Redesigning a nanobody against a cupin domain-containing protein

A proline, the second of two in a row in a surface loop, marked this site on a cupin domain-containing protein. Its ring offered a nonpolar surface that four side chains of the starting nanobody shared. The effects described here, structures and outcomes alike, come from computer prediction and may not reflect real binding.

Target sequence: MFCKSNSKKYKDLLPGIGMKAVVYGEKTLMTEFLLKCGSVLPPHEHIHEQTGYLVSGKILLTFEGETYEVNPGDSWNIPGGVIHSAEALEDSVAIEVFTPRREEYLE

Starting nanobody: QVQLQESGGGLVQPGGSLRLSCAASGDISGARFVGWYRQAPGHQRELVAVKPANDSTGYTESVKGRFTISRDNARKMVYLQMNSLKPEDTAVYYCNAGLLYRSGGRLRRDEYWGQGTQVTVSS

Modelled complex:
């Protein structure tokens, strides 16, 4: 599967937080998140392991008892079942890859 | 350290209303968010409502238009007004807050949870 950068629209998950399912295969899903400054992804968990990369902006990422100030170029891995939360300190763009695919994010 | 204590749960008929309260033991005016979660037997704890400091309030889809989160910083209170209650809303409800601290030049977000209050919607 191939996806041009502006070929899909963001889905609103929470105020100030948009998600786009960019590309996916049988086992993995790549998403792009837009986070407006001051938006919060409150504590949550899911079975899916996620690996992320900050494209632009700045976020606070909290998991496993630690809080990270994430700058562009930084990456993270959160195992499945681990509670995590995030806050955007600036307008931010993040890539997140999930395995297994998060089916609720696919139309 | 902040302690959160929920109250206002109980038994209510379908279509009824309840107002949940969450009392904080300390100042929460600087909280980055406050929120409500719920957990039914055999289910994972799920988000109900979140209210960030920027007042960008979010609700899970199943409660939109029925529930309203609010906060009163002067009284150190967080509220959840629940209207048009359904049997599916039966759960233990938890108050939650995230506070930001600077320690040793590093930012830390500590996340606090209450003990929960039972809401039962039944004929």
């Amino acid at each position: 599967m191939f996806c041009k950068s502006n070929s899909k629209k963001y889905k609103d998950l929470l105020p100030g937080i948009g998600m786009k399912a960019v590309v996916y295969g049988e086992k993995t899903l790549m998403t792009e998140f837009l986070l407006k400054c001051g938006s919060v992804l409150p504590p949550h968990e899911h079975i899916h392991e996620q690996t992320g990369y900050l494209v632009s902006g700045k976020i606070l990422l909290t998991f496993e008892g630690e809080t990270y100030e994430v700058n562009p170029g930084d990456s993270w891995n959160i195992p499945g079942g681990v509670i995590h939360s995030a806050e955007a300190l600036e307008d931010s763009v993040a890539i997140e890859v999930f395995t297994p695919r998060r089916e609720e994010y696919l139309e | 350290q902040v302690q959160l204590q929920e109250s206002g749960g109980g038994l209510v008929q379908p279509g009824g209303s309840l107002r949940l309260s969450c009392a904080a033991s300390g100042d929460i005016s600087g909280a980055r968010f406050v929120g409500w979660y719920r957990q039914a037997p055999g289910h994972q704890r799920e988000l109900v409502a979140v209210k960030p400091a920027n007042d960008s309030t979010g609700y899970t889809e199943s409660v939109k238009g029925r529930f309203t989160i609010s906060r009163d910083n002067a009284r150190k209170m967080v509220y959840l007004q629940m209207n048009s209650l359904k049997p599916e809303d039966t759960a233990v409800y938890y108050c939650n807050a995230g506070l930001l601290y600077r320690s040793g030049g590093r930012l830390r977000r500590d996340e606090y949870w209450g003990q929960g209050t039972q809401v039962t919607v039944s004929s």

Residues are numbered sequentially along each chain, not by an antibody scheme. The nanobody's F33, Y37, E111 and W113 surrounded that proline, the target's P43. Of the three binding loops, CDR1 and CDR2 lay against the target's V40, while CDR3 reached its strand residues L60, T67, S85 and E87. Every change below was made to the nanobody, starting from the running best.

Variant 1. With R32E and S56T adopted, the nanobody was predicted to bind far more loosely. R32 in CDR1 had formed a salt bridge with the target's E87, while S56 in CDR2 only grazed its P15. The variant had no reliable pose to inspect, but replacing attraction with two neighboring negative charges was a plausible cause.

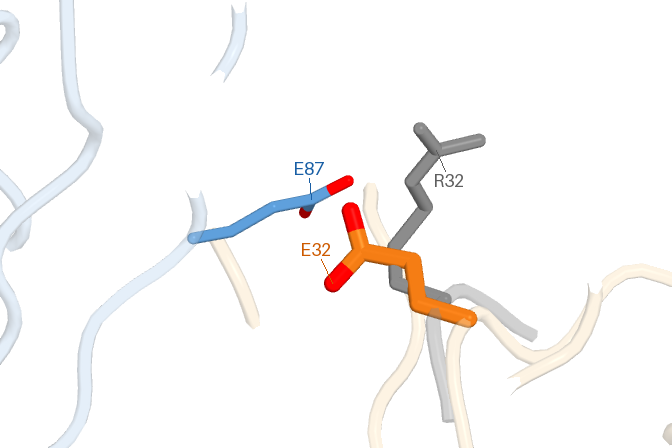
R32E beside the target's E87, with the old side chain gray, the new one orange and the target's residues blue. These views use one predicted model apiece and draw its polar contacts as dashes; only those that persist from model to model count as bonds in the text.

Variant 2. The T57V and N96Q variant showed greatly reduced predicted binding. In CDR2, valine brushed the target's P15 as lightly as threonine had. In CDR3, the longer glutamine turned a marginal contact with the target's P43 into packing. These contacts did not explain the loss.

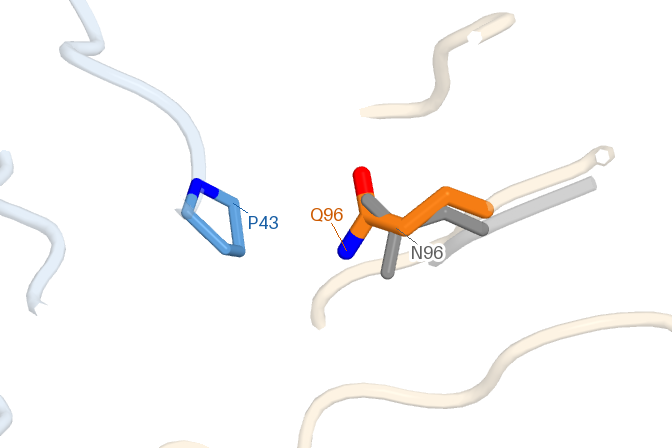
N96Q beside the target's P43.

Variant 3. Judged against the running best, the modelled hold of the T57G and G58N variant was far looser. Both CDR2 residues had sat at the fringe, near the target's P15, and the variant could not be placed with confidence. Moving a glycine shifts where a backbone can bend, so the loop's shape may have suffered.

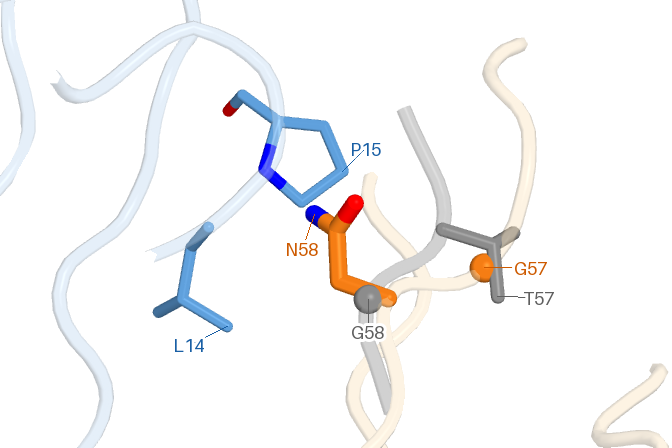
G58N and T57G near the target's L14 and P15, with the variant laid onto the earlier design's pose.

Variant 4. The N96T and R108N changes left predicted affinity about the same. T96 lost a faint contact with the target's P43. In CDR3, N108 gave up arginine's hydrogen bond to the backbone of the target's G65, but the nanobody's R106 gained one to the backbone of T67, perhaps compensating. The starting design remained the running best.

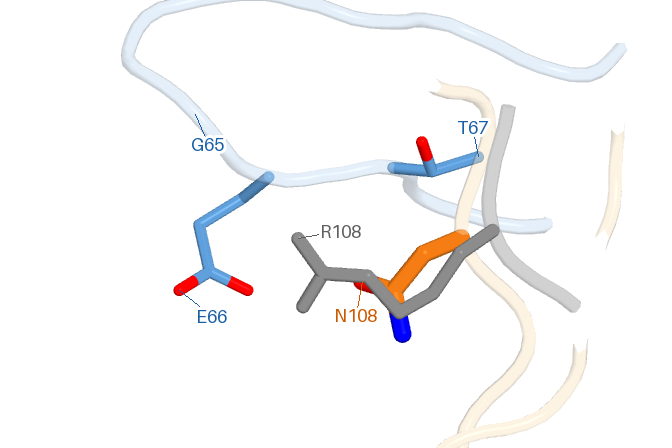
R108N near the target's G65, E66 and T67.

Variant 5. Once F33Y and E111N were in place, the nanobody was expected to bind more loosely. Y33 in CDR1 kept phenylalanine's packing on the target's V40 and P43 and added P42. In CDR3, E111 had packed on P43 and hydrogen-bonded to the target's S85, whereas the shorter asparagine barely reached P43. That lost reach seemed the likelier cause.

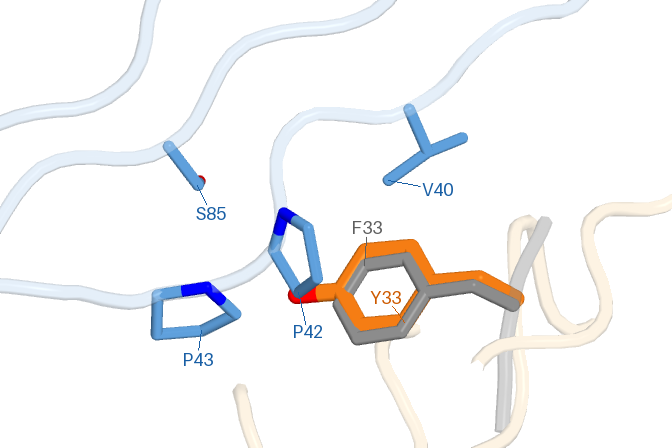
F33Y among the target's V40, P42, P43 and S85.

Variant 6. The N54R and N96D variant showed reduced binding in the prediction. N54 in CDR2 had packed on the target's G38 and hydrogen-bonded to its backbone, but the long arginine only skimmed C37 and G38. D96 stayed marginal at the target's P43. New packing by the nanobody's D55 and S56 apparently did not make up the difference.

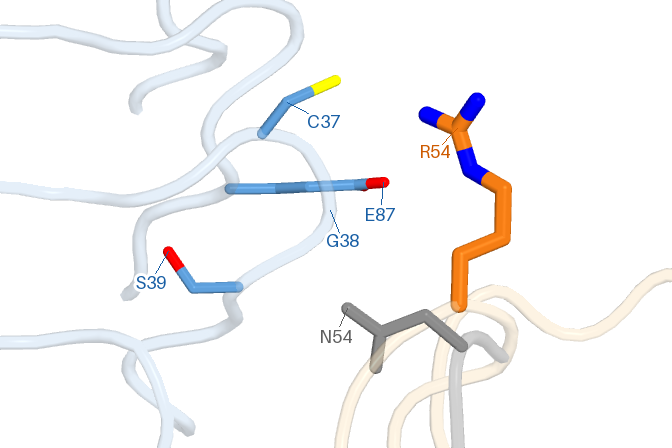
N54R near the target's C37, G38, S39 and E87.

Variant 7. Against the running best, the P52L and L100R variant had a firmer predicted hold. L52 in CDR2 packed on the target's V40, as proline had. R100 in CDR3 kept leucine's contact with the target's L60 and added a salt bridge to E87. Arginine probably suited this spot because its nonpolar stem and charged tip could each find a partner. Both changes were carried forward.

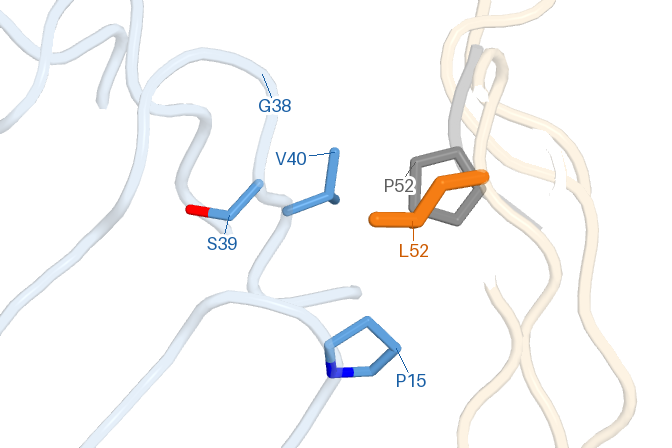
P52L beside the target's P15, G38, S39 and V40.

Variant 8. The L52F and E111W changes boosted predicted affinity. Leucine had packed only on the target's V40, while F52 also covered P15 and P42. W111 lost glutamate's hydrogen bond to the target's S85 but spread across P43, T62, I83, H84 and S85. Both broad rings plausibly buried surface that smaller side chains had left open, and the nanobody's R32 gained a hydrogen bond to the backbone of the target's G38. This became the running best.

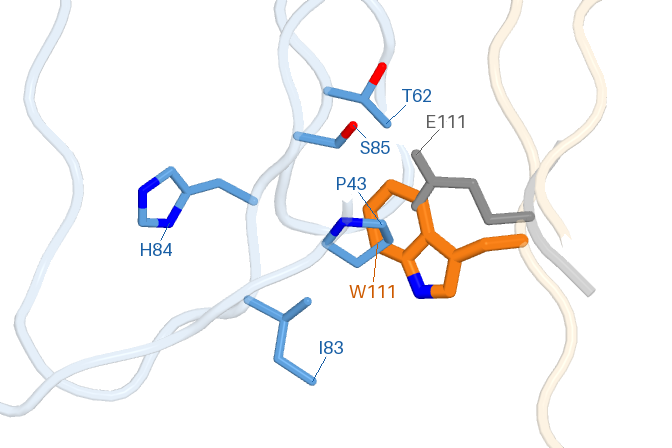
E111W against the target's P43, T62, I83, H84 and S85.

Variant 9. With F33Y and R109M adopted, the nanobody was predicted to bind more tightly. Y33 packed on the target's V40, P42 and P43, as F33 by then did. M109 in CDR3 kept its backbone hydrogen bond to the target's T67 but lost arginine's packing on T62 and salt bridge to E87, while W111 gained a hydrogen bond to S85. With the nanobody's R32 and R100 already pairing with E87, a third arginine may have been surplus. Both changes were kept, their separate effects unknown.

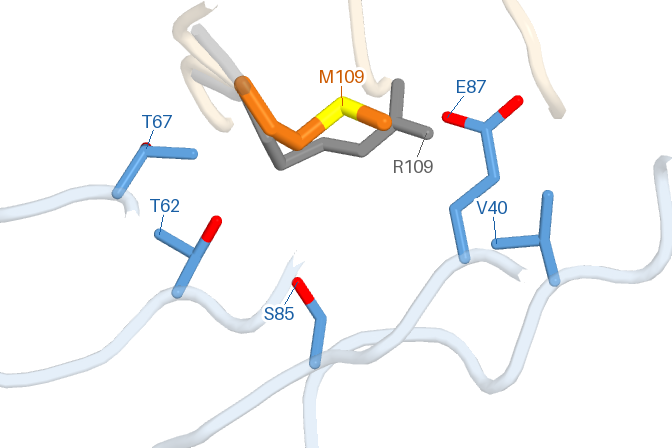
R109M near the target's V40, T62, T67, S85 and E87.

Variant 10. The S56V and G58M variant showed essentially unchanged predicted binding. V56 packed on the target's P15 as serine had, and M58 lay against L14 and P15, where glycine had hardly made contact. Extra nonpolar contact at this edge of CDR2 seemed to add little, and neither change was kept.

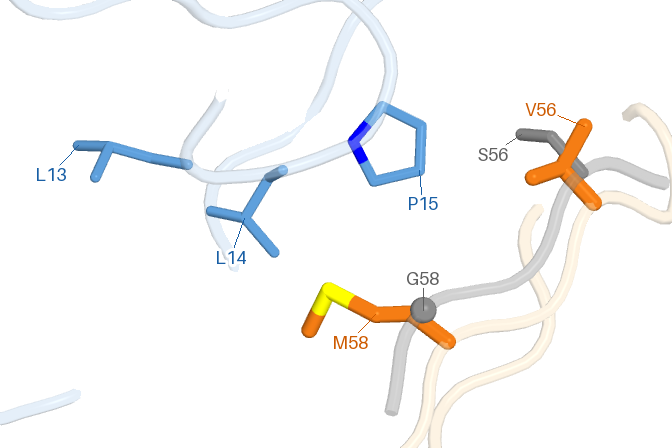
G58M and S56V near the target's L13, L14 and P15.

Variant 11. Compared with the running best, the computed hold of the R102H and W111D variant was far looser. Position 102 in CDR3 had no lasting target contact with either side chain. D111 retained only the target's P43, losing T62, I83, H84 and the hydrogen bond to S85. A short, charged side chain probably could not replace the ring across this partly nonpolar patch.

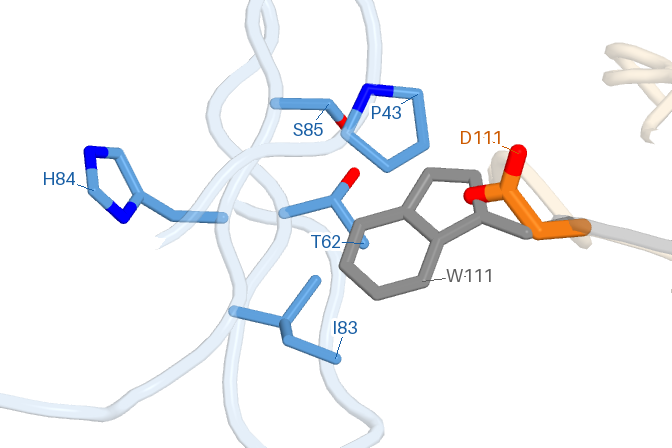
W111D facing the target's P43, T62, I83, H84 and S85.

Variant 12. The V50Y and T57S changes severely compromised predicted affinity. In CDR2, tyrosine packed on the target's L14 and P15, whereas valine had only grazed L14 and P42, and S57 lost touch with P15. However, the nanobody's Y33 lost its packing on the target's P43, and R32 and Y37 lost their hydrogen bonds to the backbone at G38 and P43. The bulky ring may have levered the nanobody out of position.

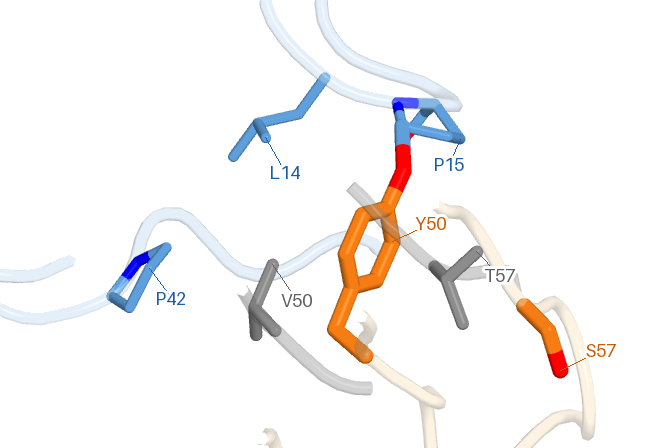
V50Y and T57S near the target's L14, P15 and P42.

Variant 13. Once T57V and L107F were introduced, the nanobody was expected to bind about as before. V57 again only brushed the target's P15. In CDR3, F107 kept leucine's packing on the target's L60, traded packing on E69 for L89, and hydrogen-bonded to E69 through its backbone. Neither change was kept. The tolerance of T57V here pointed to N96Q as the likelier problem in variant 2.

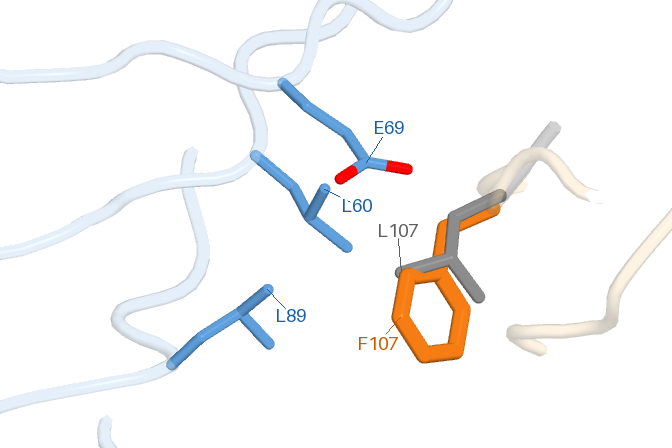
L107F beside the target's L60, E69 and L89.

Variant 14. The S56V and N96R variant showed reduced modelled binding. V56 drew back from the target's P15. R96 packed on the target's P43 and hydrogen-bonded to its backbone, where asparagine had barely reached, but the nanobody's Y33 lost its packing there and Y37 its hydrogen bond. R32 also lost its bond to the target's G38. Since S56V had been tolerated in variant 10, arginine probably displaced better partners of P43.

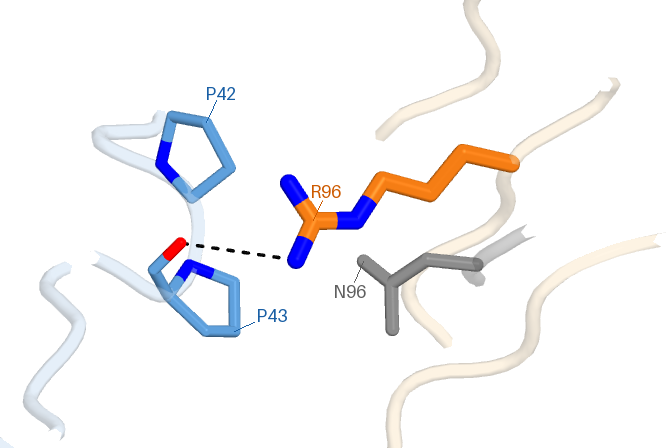
N96R beside the target's P42 and P43.

Variant 15. Judged against the running best, the predicted hold of the F52W and M109N variant was looser. W52 kept the target's P15 and P42, reached L14, and swapped packing on V40 for a hydrogen bond to its backbone. N109 retained the bond to the target's T67 and added one to E87. Yet the nanobody's R32, W111 and W113 lost contacts with G38, S85 and P43 respectively, suggesting that the new bonds came at the cost of the overall fit.

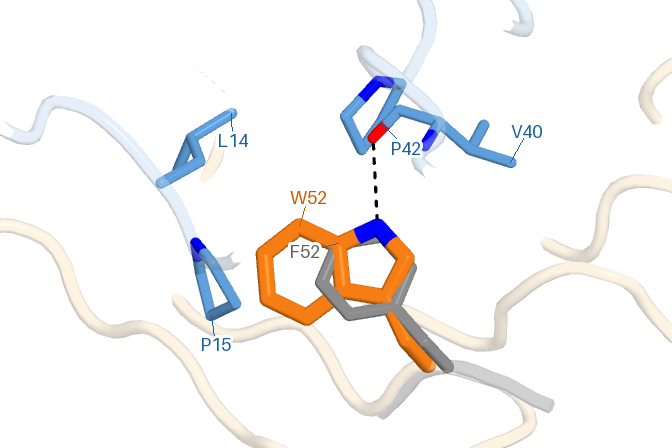
F52W against the target's L14, P15, V40 and P42.

Variant 16. The R32Y and F52L changes compromised predicted affinity. Y32 packed on the target's G38, V40 and E87, but lacked arginine's salt bridge to E87 and hydrogen bond to G38. L52 held only V40, giving up the target's P15 and P42. Either the missing charge or the missing ring could have been responsible.

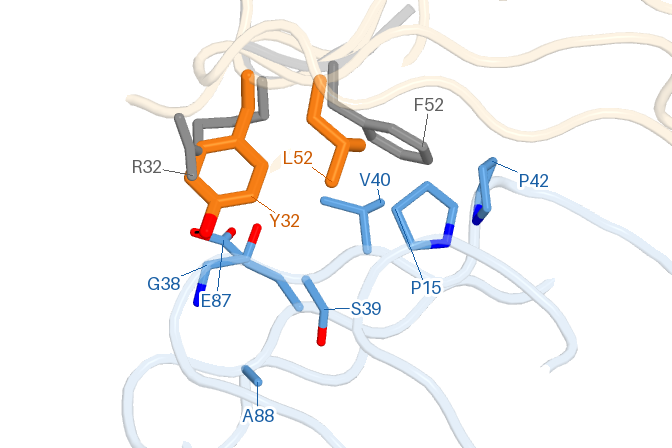
R32Y and F52L near the target's P15, G38, V40, P42 and E87.

Variant 17. With Y33Q and R106E adopted, the nanobody was predicted to bind far more loosely. Q33 kept only the target's P42, losing V40 and P43, and W111 slipped off T62 and I83. A flexible amide was probably a poor substitute for a flat ring. In CDR3, R106 had grazed the target's T67, while E106 lay near its E69, where like charges may have added a penalty.

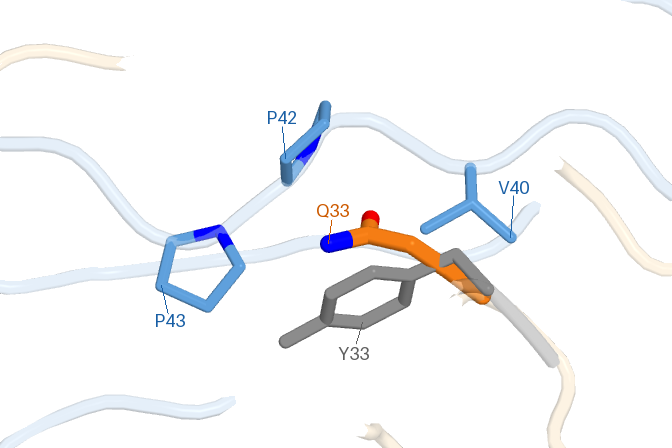
Y33Q facing the target's V40, P42 and P43.

Variant 18. The S56D and L107Y variant showed about the same predicted binding as the running best. D56 packed on the target's P15, as serine had. Y107 behaved like the earlier phenylalanine, keeping the target's L60, reaching L89 and exchanging packing on E69 for a backbone hydrogen bond. Both positions appeared permissive, and neither change was kept.

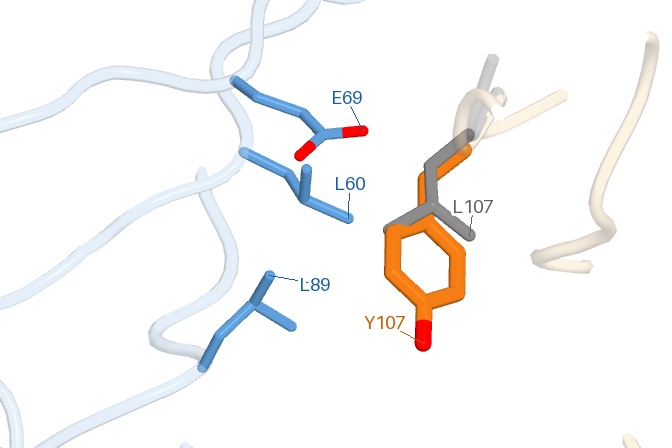
L107Y beside the target's L60, E69 and L89.

The best design overall was variant 9, which differed from the start by F33Y, P52F, L100R, R109M and E111W. It was predicted to bind far better than the starting nanobody, with a confidently modelled interface.

Final nanobody: QVQLQESGGGLVQPGGSLRLSCAASGDISGARYVGWYRQAPGHQRELVAVKFANDSTGYTESVKGRFTISRDNARKMVYLQMNSLKPEDTAVYYCNAGLRYRSGGRLRMDWYWGQGTQVTVSS

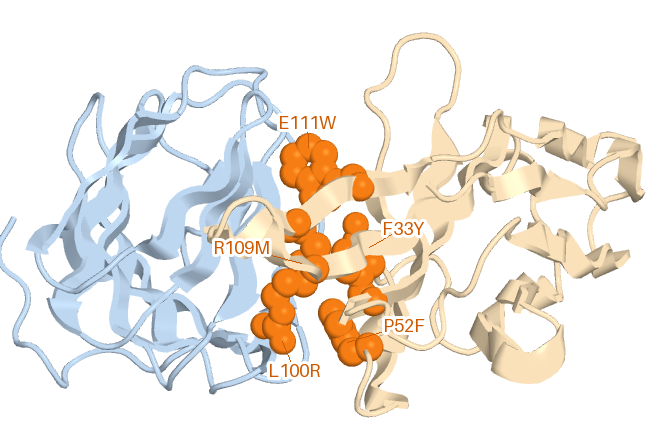
The final complex, with the target pale blue, the nanobody pale orange and the side chains that differ from the start as orange spheres.

The predictions favored aromatic rings over the target's prolines and their neighbors. On the nanobody, that meant a ring at 33 (tyrosine in the best design) on V40, P42 and P43, phenylalanine at 52 across P15, V40 and P42, and tryptophan at 111 spanning P43, T62, I83, H84 and S85. Framework residues Y37 and W113 completed the enclosure of P43. The target's E87 was best served by arginines at 32 and 100, while position 109 held T67 through its backbone and could do without a charge. Leucine or an aromatic ring at 107 suited the target's L60, and position 56 accepted several small side chains.

Because changes came in pairs, these preferences remain inferences. The predictions disfavored an acid at 32 facing the target's E87, smaller polar side chains at 33 or 111, and added bulk at 50 or 96. Above all, they favored preserving the fit around the target's P43 and E87 over gaining new contacts that disturbed it.